Mutations in a minibinder against nucleoside diphosphate kinase

The target was nucleoside diphosphate kinase from Katanobacteria: MDTERVLFILKPDGVQKKLQKELLDQVDSAGLRVLYCFETLLKTEVAKELMARYNSMWFFEDAVAYLTSGNSLILICEGADANDKAKKIRGNSYEGTGLRKYSSERLTDPNGREVCLKNILHTSDPEDFLRESQLVGAQLNC

The starting binder was: MRIYSEDELILRLVHAAERGQVRNVTIYLDPDSRLYRRLERFIEKFRRKNGGRYSADRRIELRPR

Predicted structure:
């Protein structure tokens, strides 16, 4: 079937927890191949654009501050069903699945709902891969 | 929105590594491509300039895809 590309961003809490090797091992076990791997500090303007769908949410500024609080690991991979495989690797903080099982901190919204900003790992949706990879790439050597 | 080609993004990544903006860079490319050969020469020149050593923070690894 079709070869896809996917972007992983191991967020600062994932880097702090030293999850780089576990992520790379799971990527390899899923049959995805790495194209590019590097660590960088995401710039504020880039983080805002990556999170633009959430720009009206009460947690937006906190989320941007978190994402820019330390180095992230940027990983671009390719393979069959890459986006679905990446979602499985990422998992869900509220269900305790995938790498997001390592999530530890939650914010409570005014209505008592929990929002997990330190949720380890972002993976791109198919329609967002180009935009997100371009945003991260464009900040380099500026 | 400006769209950069893959070659342009790779070159940005390599120059970012040279400037210390990124860490622990690994790039996988087709070993028969012109870009692979260009990057091989660039990385070798960079290594020679630093006495044949990398700092852990500025490592650039180029591997065959």

All structures and outcomes here were predicted by computation, and none was measured in an experiment.

The first design made the binder mutations Y4->L + Y28->V. Loop residue Y4 had packed on target A138 and hydrogen-bonded through its backbone to Q134, while strand residue Y28 had lain against target V34 and L35. The modelled interface improved, and this design became the template. L4 kept the tyrosine's contacts, V28 retained backbone pairing and packing with L35, and binder R65 gained a salt bridge to target E78. Neither site seemed to need an aromatic ring, and valine suits a strand, but the mutations were not tested separately.

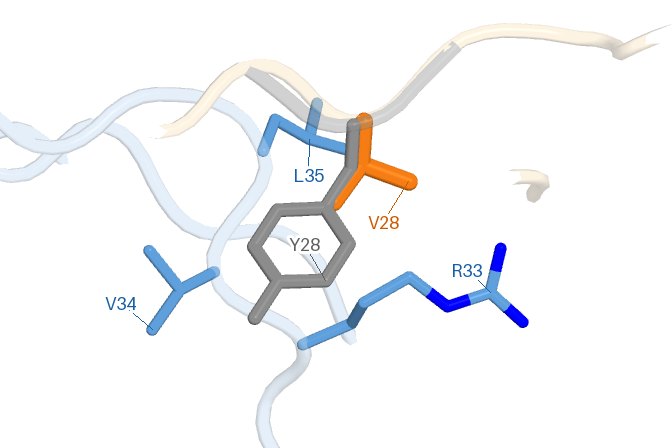
Y28->V near target R33, V34 and L35, with the old side chain gray, the new one orange and target residues blue. Each close-up shows one of several predicted models, with close polar atoms joined by dashes; the discussion ignores those that don't recur across predictions.

Next came Q21->R + R23->K, in a binder loop. Q21 had hydrogen-bonded to target T40, Q139 and N141 and packed on L140, and R23 had formed a backbone hydrogen bond and a salt bridge with target E39. The modelled interface deteriorated. R21 kept the T40 bond but traded its other contacts for a bond to the L140 backbone. K23 lost the salt bridge, suggesting that positive charge alone could not replace arginine's reach and shape.

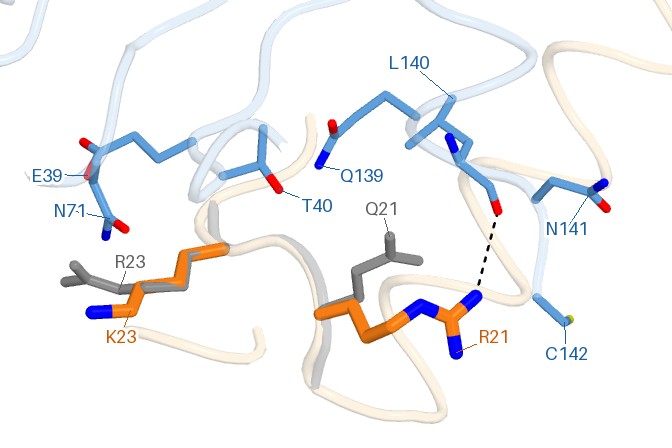
Q21->R + R23->K beside target E39, T40 and Q139 to C142.

I3->V + L4->H altered the binder's N-terminal loop, where I3 had only grazed target Q134 and L4 had contacted Q134 and A138. This caused the modelled interface to deteriorate. V3 took over those contacts, leaving H4 without a lasting partner. The loop had apparently shifted, perhaps because polar histidine suited the small nonpolar A138 less well than leucine.

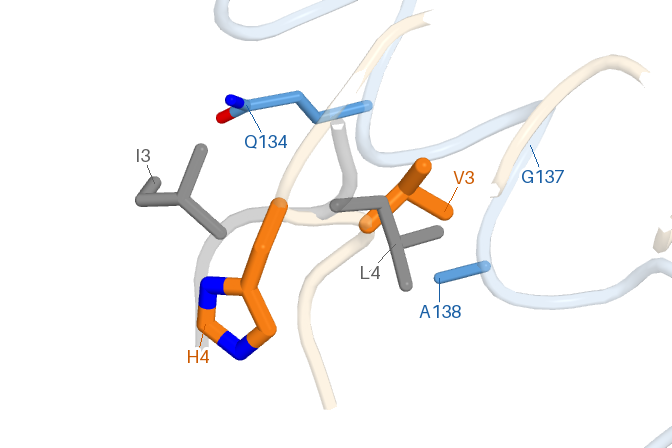
I3->V + L4->H near target Q134, G137 and A138, with the old binder laid onto the new pose.

In R2->G + V22->I, both sites lay in loops: R2 had brushed target Q134, and V22 had rested on target F38. A large deterioration of the modelled interface followed. I22 packed on both F38 and T40, while binder L4 and L9 changed partners and H15 left target N141. These rearrangements did not clearly explain so large a loss.

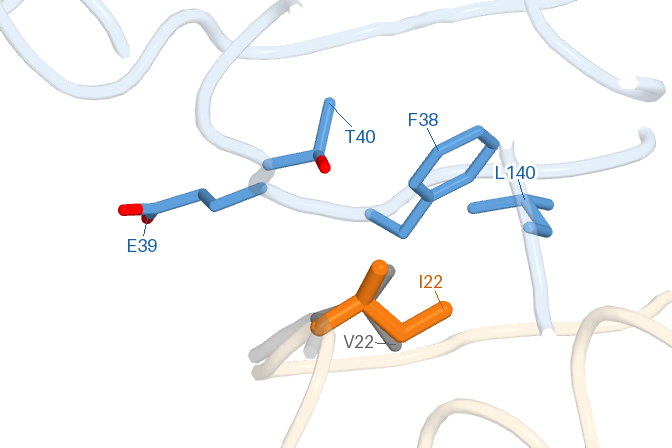
V22->I beside target F38, E39, T40 and L140.

V25->A + I27->F changed the binder's strand. V25 had lightly touched target C37 and F38, and I27 had packed on target Y36. The modelled interface deteriorated sharply, and no reliable binding arrangement emerged. Both old residues were beta-branched, a shape that favors strands, so replacing them may have unsettled the pairing with the target's strand.

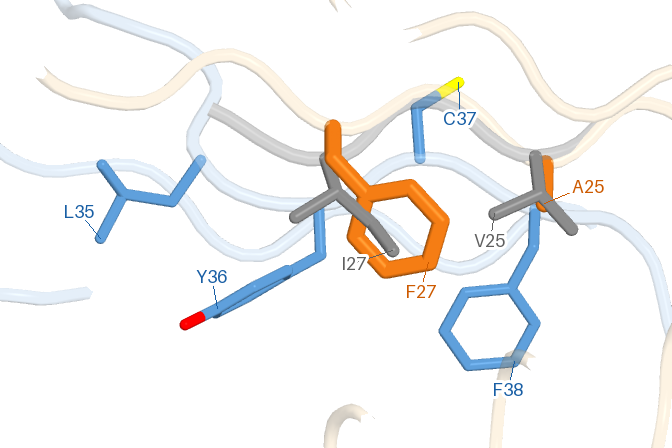
I27->F + V25->A near target L35, Y36, C37 and F38.

A16->V + Q21->E involved two binder residues that had packed on target L140, A16 from the first helix and Q21 from its hydrogen-bonding loop position. Here the modelled interface deteriorated greatly, leaving the binder's placement uncertain. Valine may have crowded L140, and glutamate, lacking glutamine's amide, could not donate side-chain hydrogen bonds to backbone carbonyls.

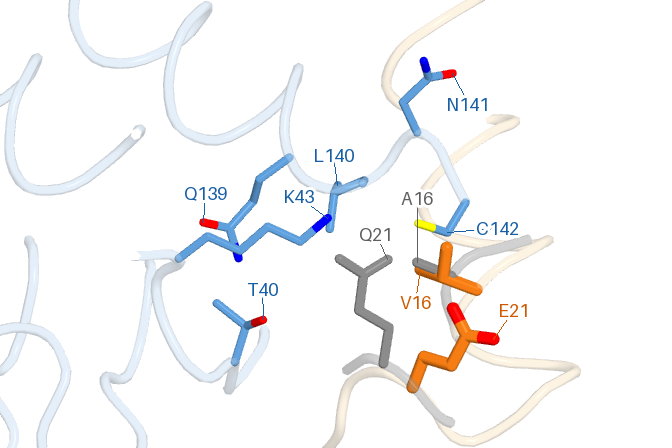
Q21->E + A16->V near target T40, K43 and Q139 to C142.

R2->L + R12->F replaced the marginal R2 and the helix residue R12, which had hydrogen-bonded to the backbone of target A138 and L140 and packed on L140. The result was a severe deterioration of the modelled interface. L2 made only glancing contacts, and F12 packed on L140 and N141 without hydrogen bonds. Nonpolar contact was probably a poor substitute for arginine's bonds to exposed backbone.

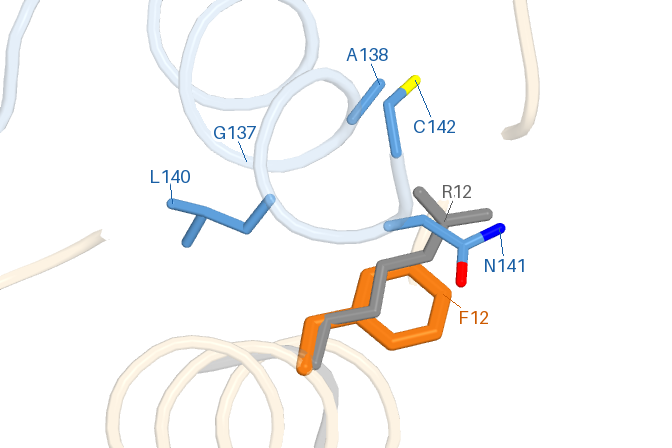
R12->F beside target G137, A138, L140, N141 and C142.

I10->L + H15->E lay in the binder's first helix, where I10 had packed on target Y36 and H15 on target N141. With this pair the modelled interface deteriorated. L10 still reached Y36, but E15 had no stable contact, and binder R12 and R19 lost their packing on the target's tail. That pointed toward position 15, possibly because the tail's terminal carboxylate disfavored a nearby acid.

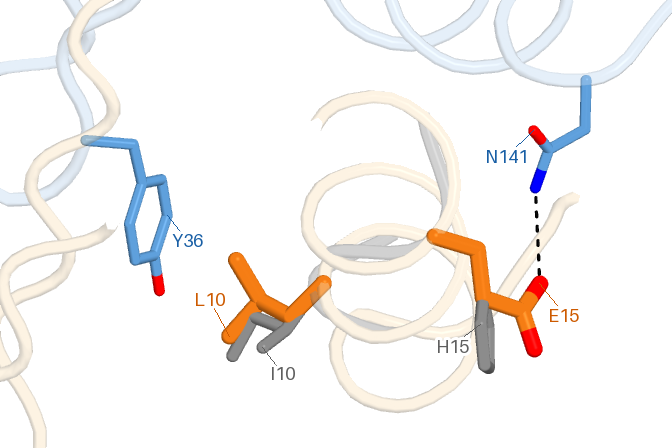
I10->L + H15->E with target Y36 and N141.

I10->Y + R23->N again changed the helix residue facing target Y36, along with the arginine paired with target E39. The modelled interface deteriorated heavily, and the binder could not be placed with confidence. Tyrosine may have been too bulky against Y36, while neutral asparagine could not form the salt bridge.

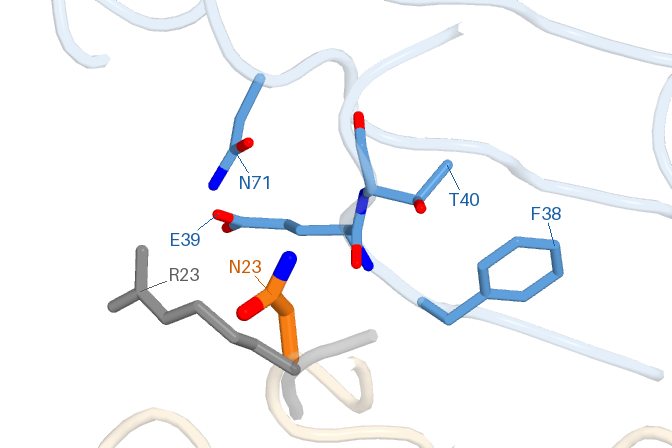
R23->N near target F38, E39, T40 and N71, with the variant laid onto the earlier design's pose.

Another design carried F42->M + R65->K. F42, in the binder's second helix, had made no consistent target contact. Terminal R65 had formed a salt bridge with target E78 while sitting near the like charges of target R5 and R33. The modelled interface improved, and both mutations entered the template. K65 kept the bridge and added packing on R33, though the like charges remained close. The smaller lysine may have fitted better among these arginines, but M42, still away from the target, could have acted through the binder's fold.

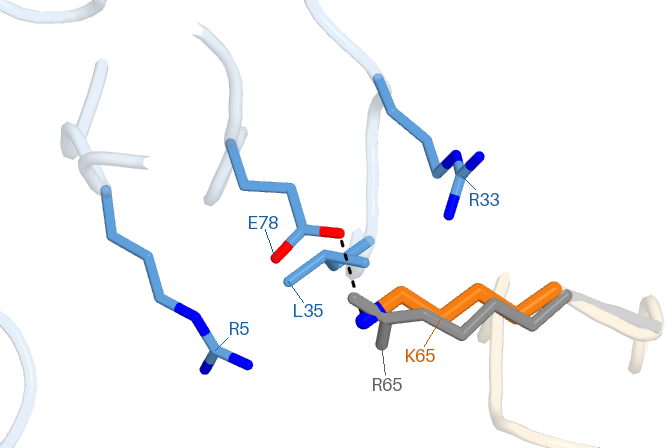
R65->K among target R5, R33, L35 and E78.

On this template, A16->S + V25->P replaced the alanine against target L140 and the valine skimming target C37 and F38. The modelled interface deteriorated. S16 exchanged its packing for a hydrogen bond to the target N141 backbone, and binder Q21 lost its bond to target Q139. P25 remained peripheral. A polar group may have suited L140 poorly, or proline may have strained the strand.

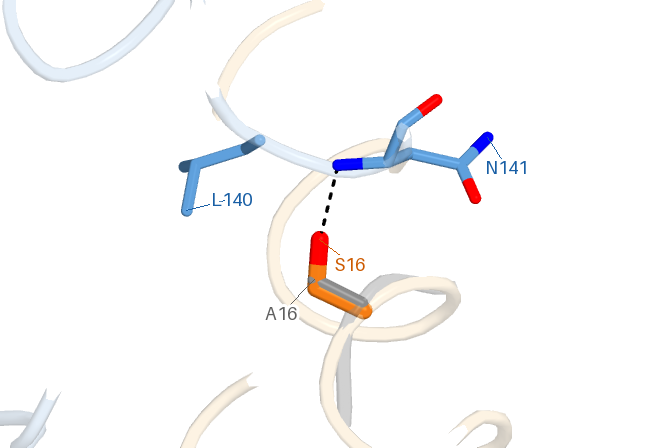
A16->S beside target L140 and N141.

R12->W + A16->L changed neighboring turns of the first helix. Both old residues had packed on target L140, and R12 had also bonded to the target's backbone. Deterioration of the modelled interface was drastic, with no dependable pose. Tryptophan could hardly reproduce arginine's hydrogen bonding, and leucine, like valine earlier, may have been too large for position 16.

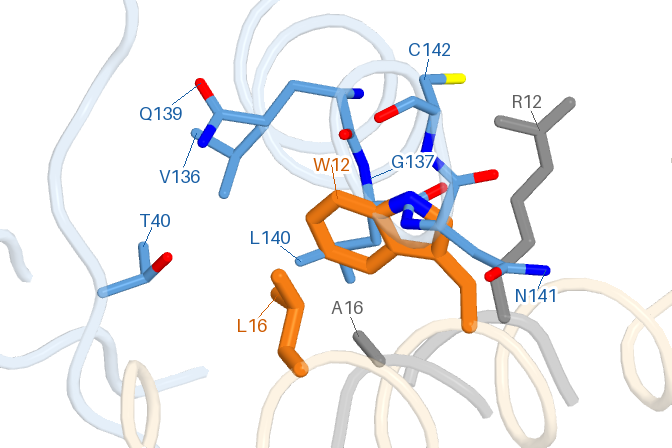
R12->W + A16->L near target T40, V136, G137 and Q139 to C142, with the variant laid onto the earlier design's pose.

Before L13->K + R23->L, binder L13 had packed on target F38 and L140 from the first helix, and R23 had paired with target E39. The mutations made the modelled interface deteriorate steeply, and no convincing complex was predicted. The likely problem was a double mismatch, with a charge facing a hydrophobic patch and a hydrocarbon facing an acid.

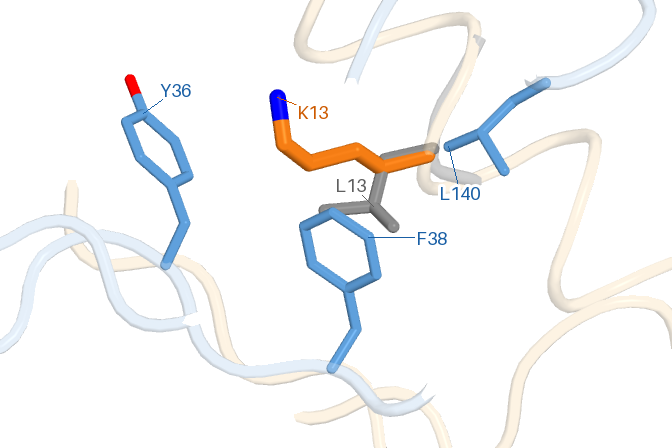
L13->K near target Y36, F38 and L140.

R12->K + K65->Y changed the arginine holding the backbone of target A138 and L140, and the lysine bridging to target E78. The modelled interface deteriorated by a wide margin. K12 packed on A138 and L140 but bonded only to L140. Y65 packed on target R33 and lost the salt bridge. Removing the like-charge repulsion at position 65 apparently did not offset these polar losses.

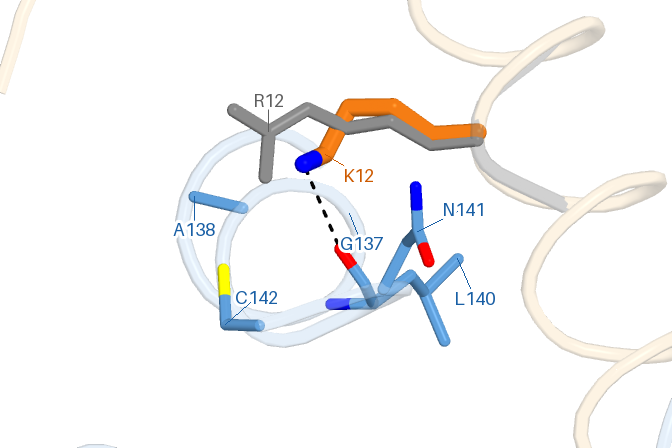
R12->K beside target G137, A138, L140, N141 and C142.

R23->M + T26->Y altered residues that had paired backbone to backbone with target E39 and C37, respectively. The modelled interface deteriorated strongly. Both backbone bonds survived, and Y26 added packing on C37, but methionine could not form R23's salt bridge. That loss was a plausible cause, although position 23 was never changed alone.

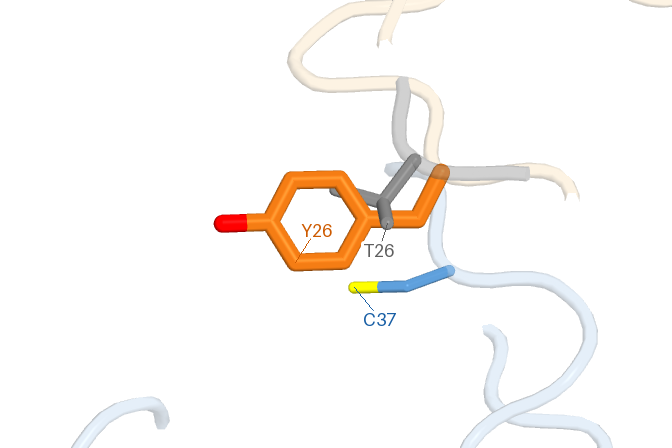
T26->Y beside target C37.

L4->S + R19->L replaced the loop leucine on target Q134 and A138 and the helix arginine that had hydrogen-bonded to and packed on target N141. Under these mutations the modelled interface deteriorated greatly. S4 lost steady contact, L19 lay against target C142 instead, and binder Q21 lost its contacts with target Q139 and L140. The binder's hold on the C-terminal segment seemed to have loosened at both ends.

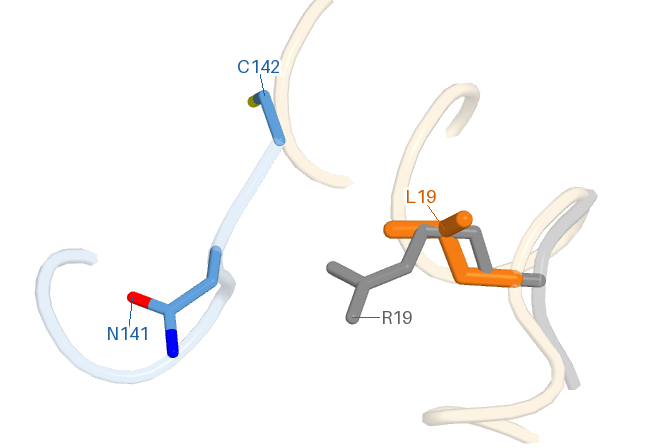
R19->L near target N141 and C142.

The best design overall carried Y4->L + Y28->V + F42->M + R65->K, and its modelled interface was confidently predicted and improved over the start: MRILSEDELILRLVHAAERGQVRNVTIVLDPDSRLYRRLERMIEKFRRKNGGRYSADRRIELRPK

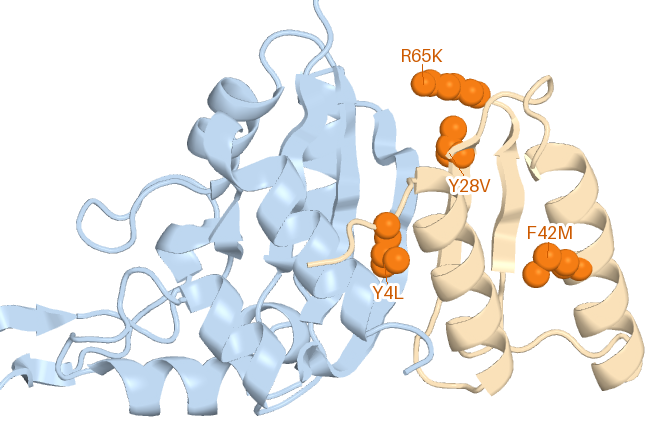
The whole final complex, with the target pale blue, the binder pale orange and side chains differing from the start as orange spheres.

Because mutations came in pairs, individual preferences remain inferences. Along the target's strand, the predictions favored backbone pairing from binder R23, T26 and V28 to target E39, C37 and L35. They favored moderately sized hydrophobic side chains at binder positions 10 and 27 against Y36, at 13 and 22 against F38, and at 4 against A138, with a small alanine at 16 against L140.

At the target's tail, the predictions favored the hydrogen-bond donors R12, R19 and Q21, with H15 resting on N141. They also favored salt bridges from binder R23 to target E39 and K65 to target E78, while the untested binder E6 paired with target R5. The changes to avoid, on these predictions, were added bulk at 16, charge at 13, acids at 15 or 21, polar replacements for L4, and trading a hydrogen bond or salt bridge for extra packing.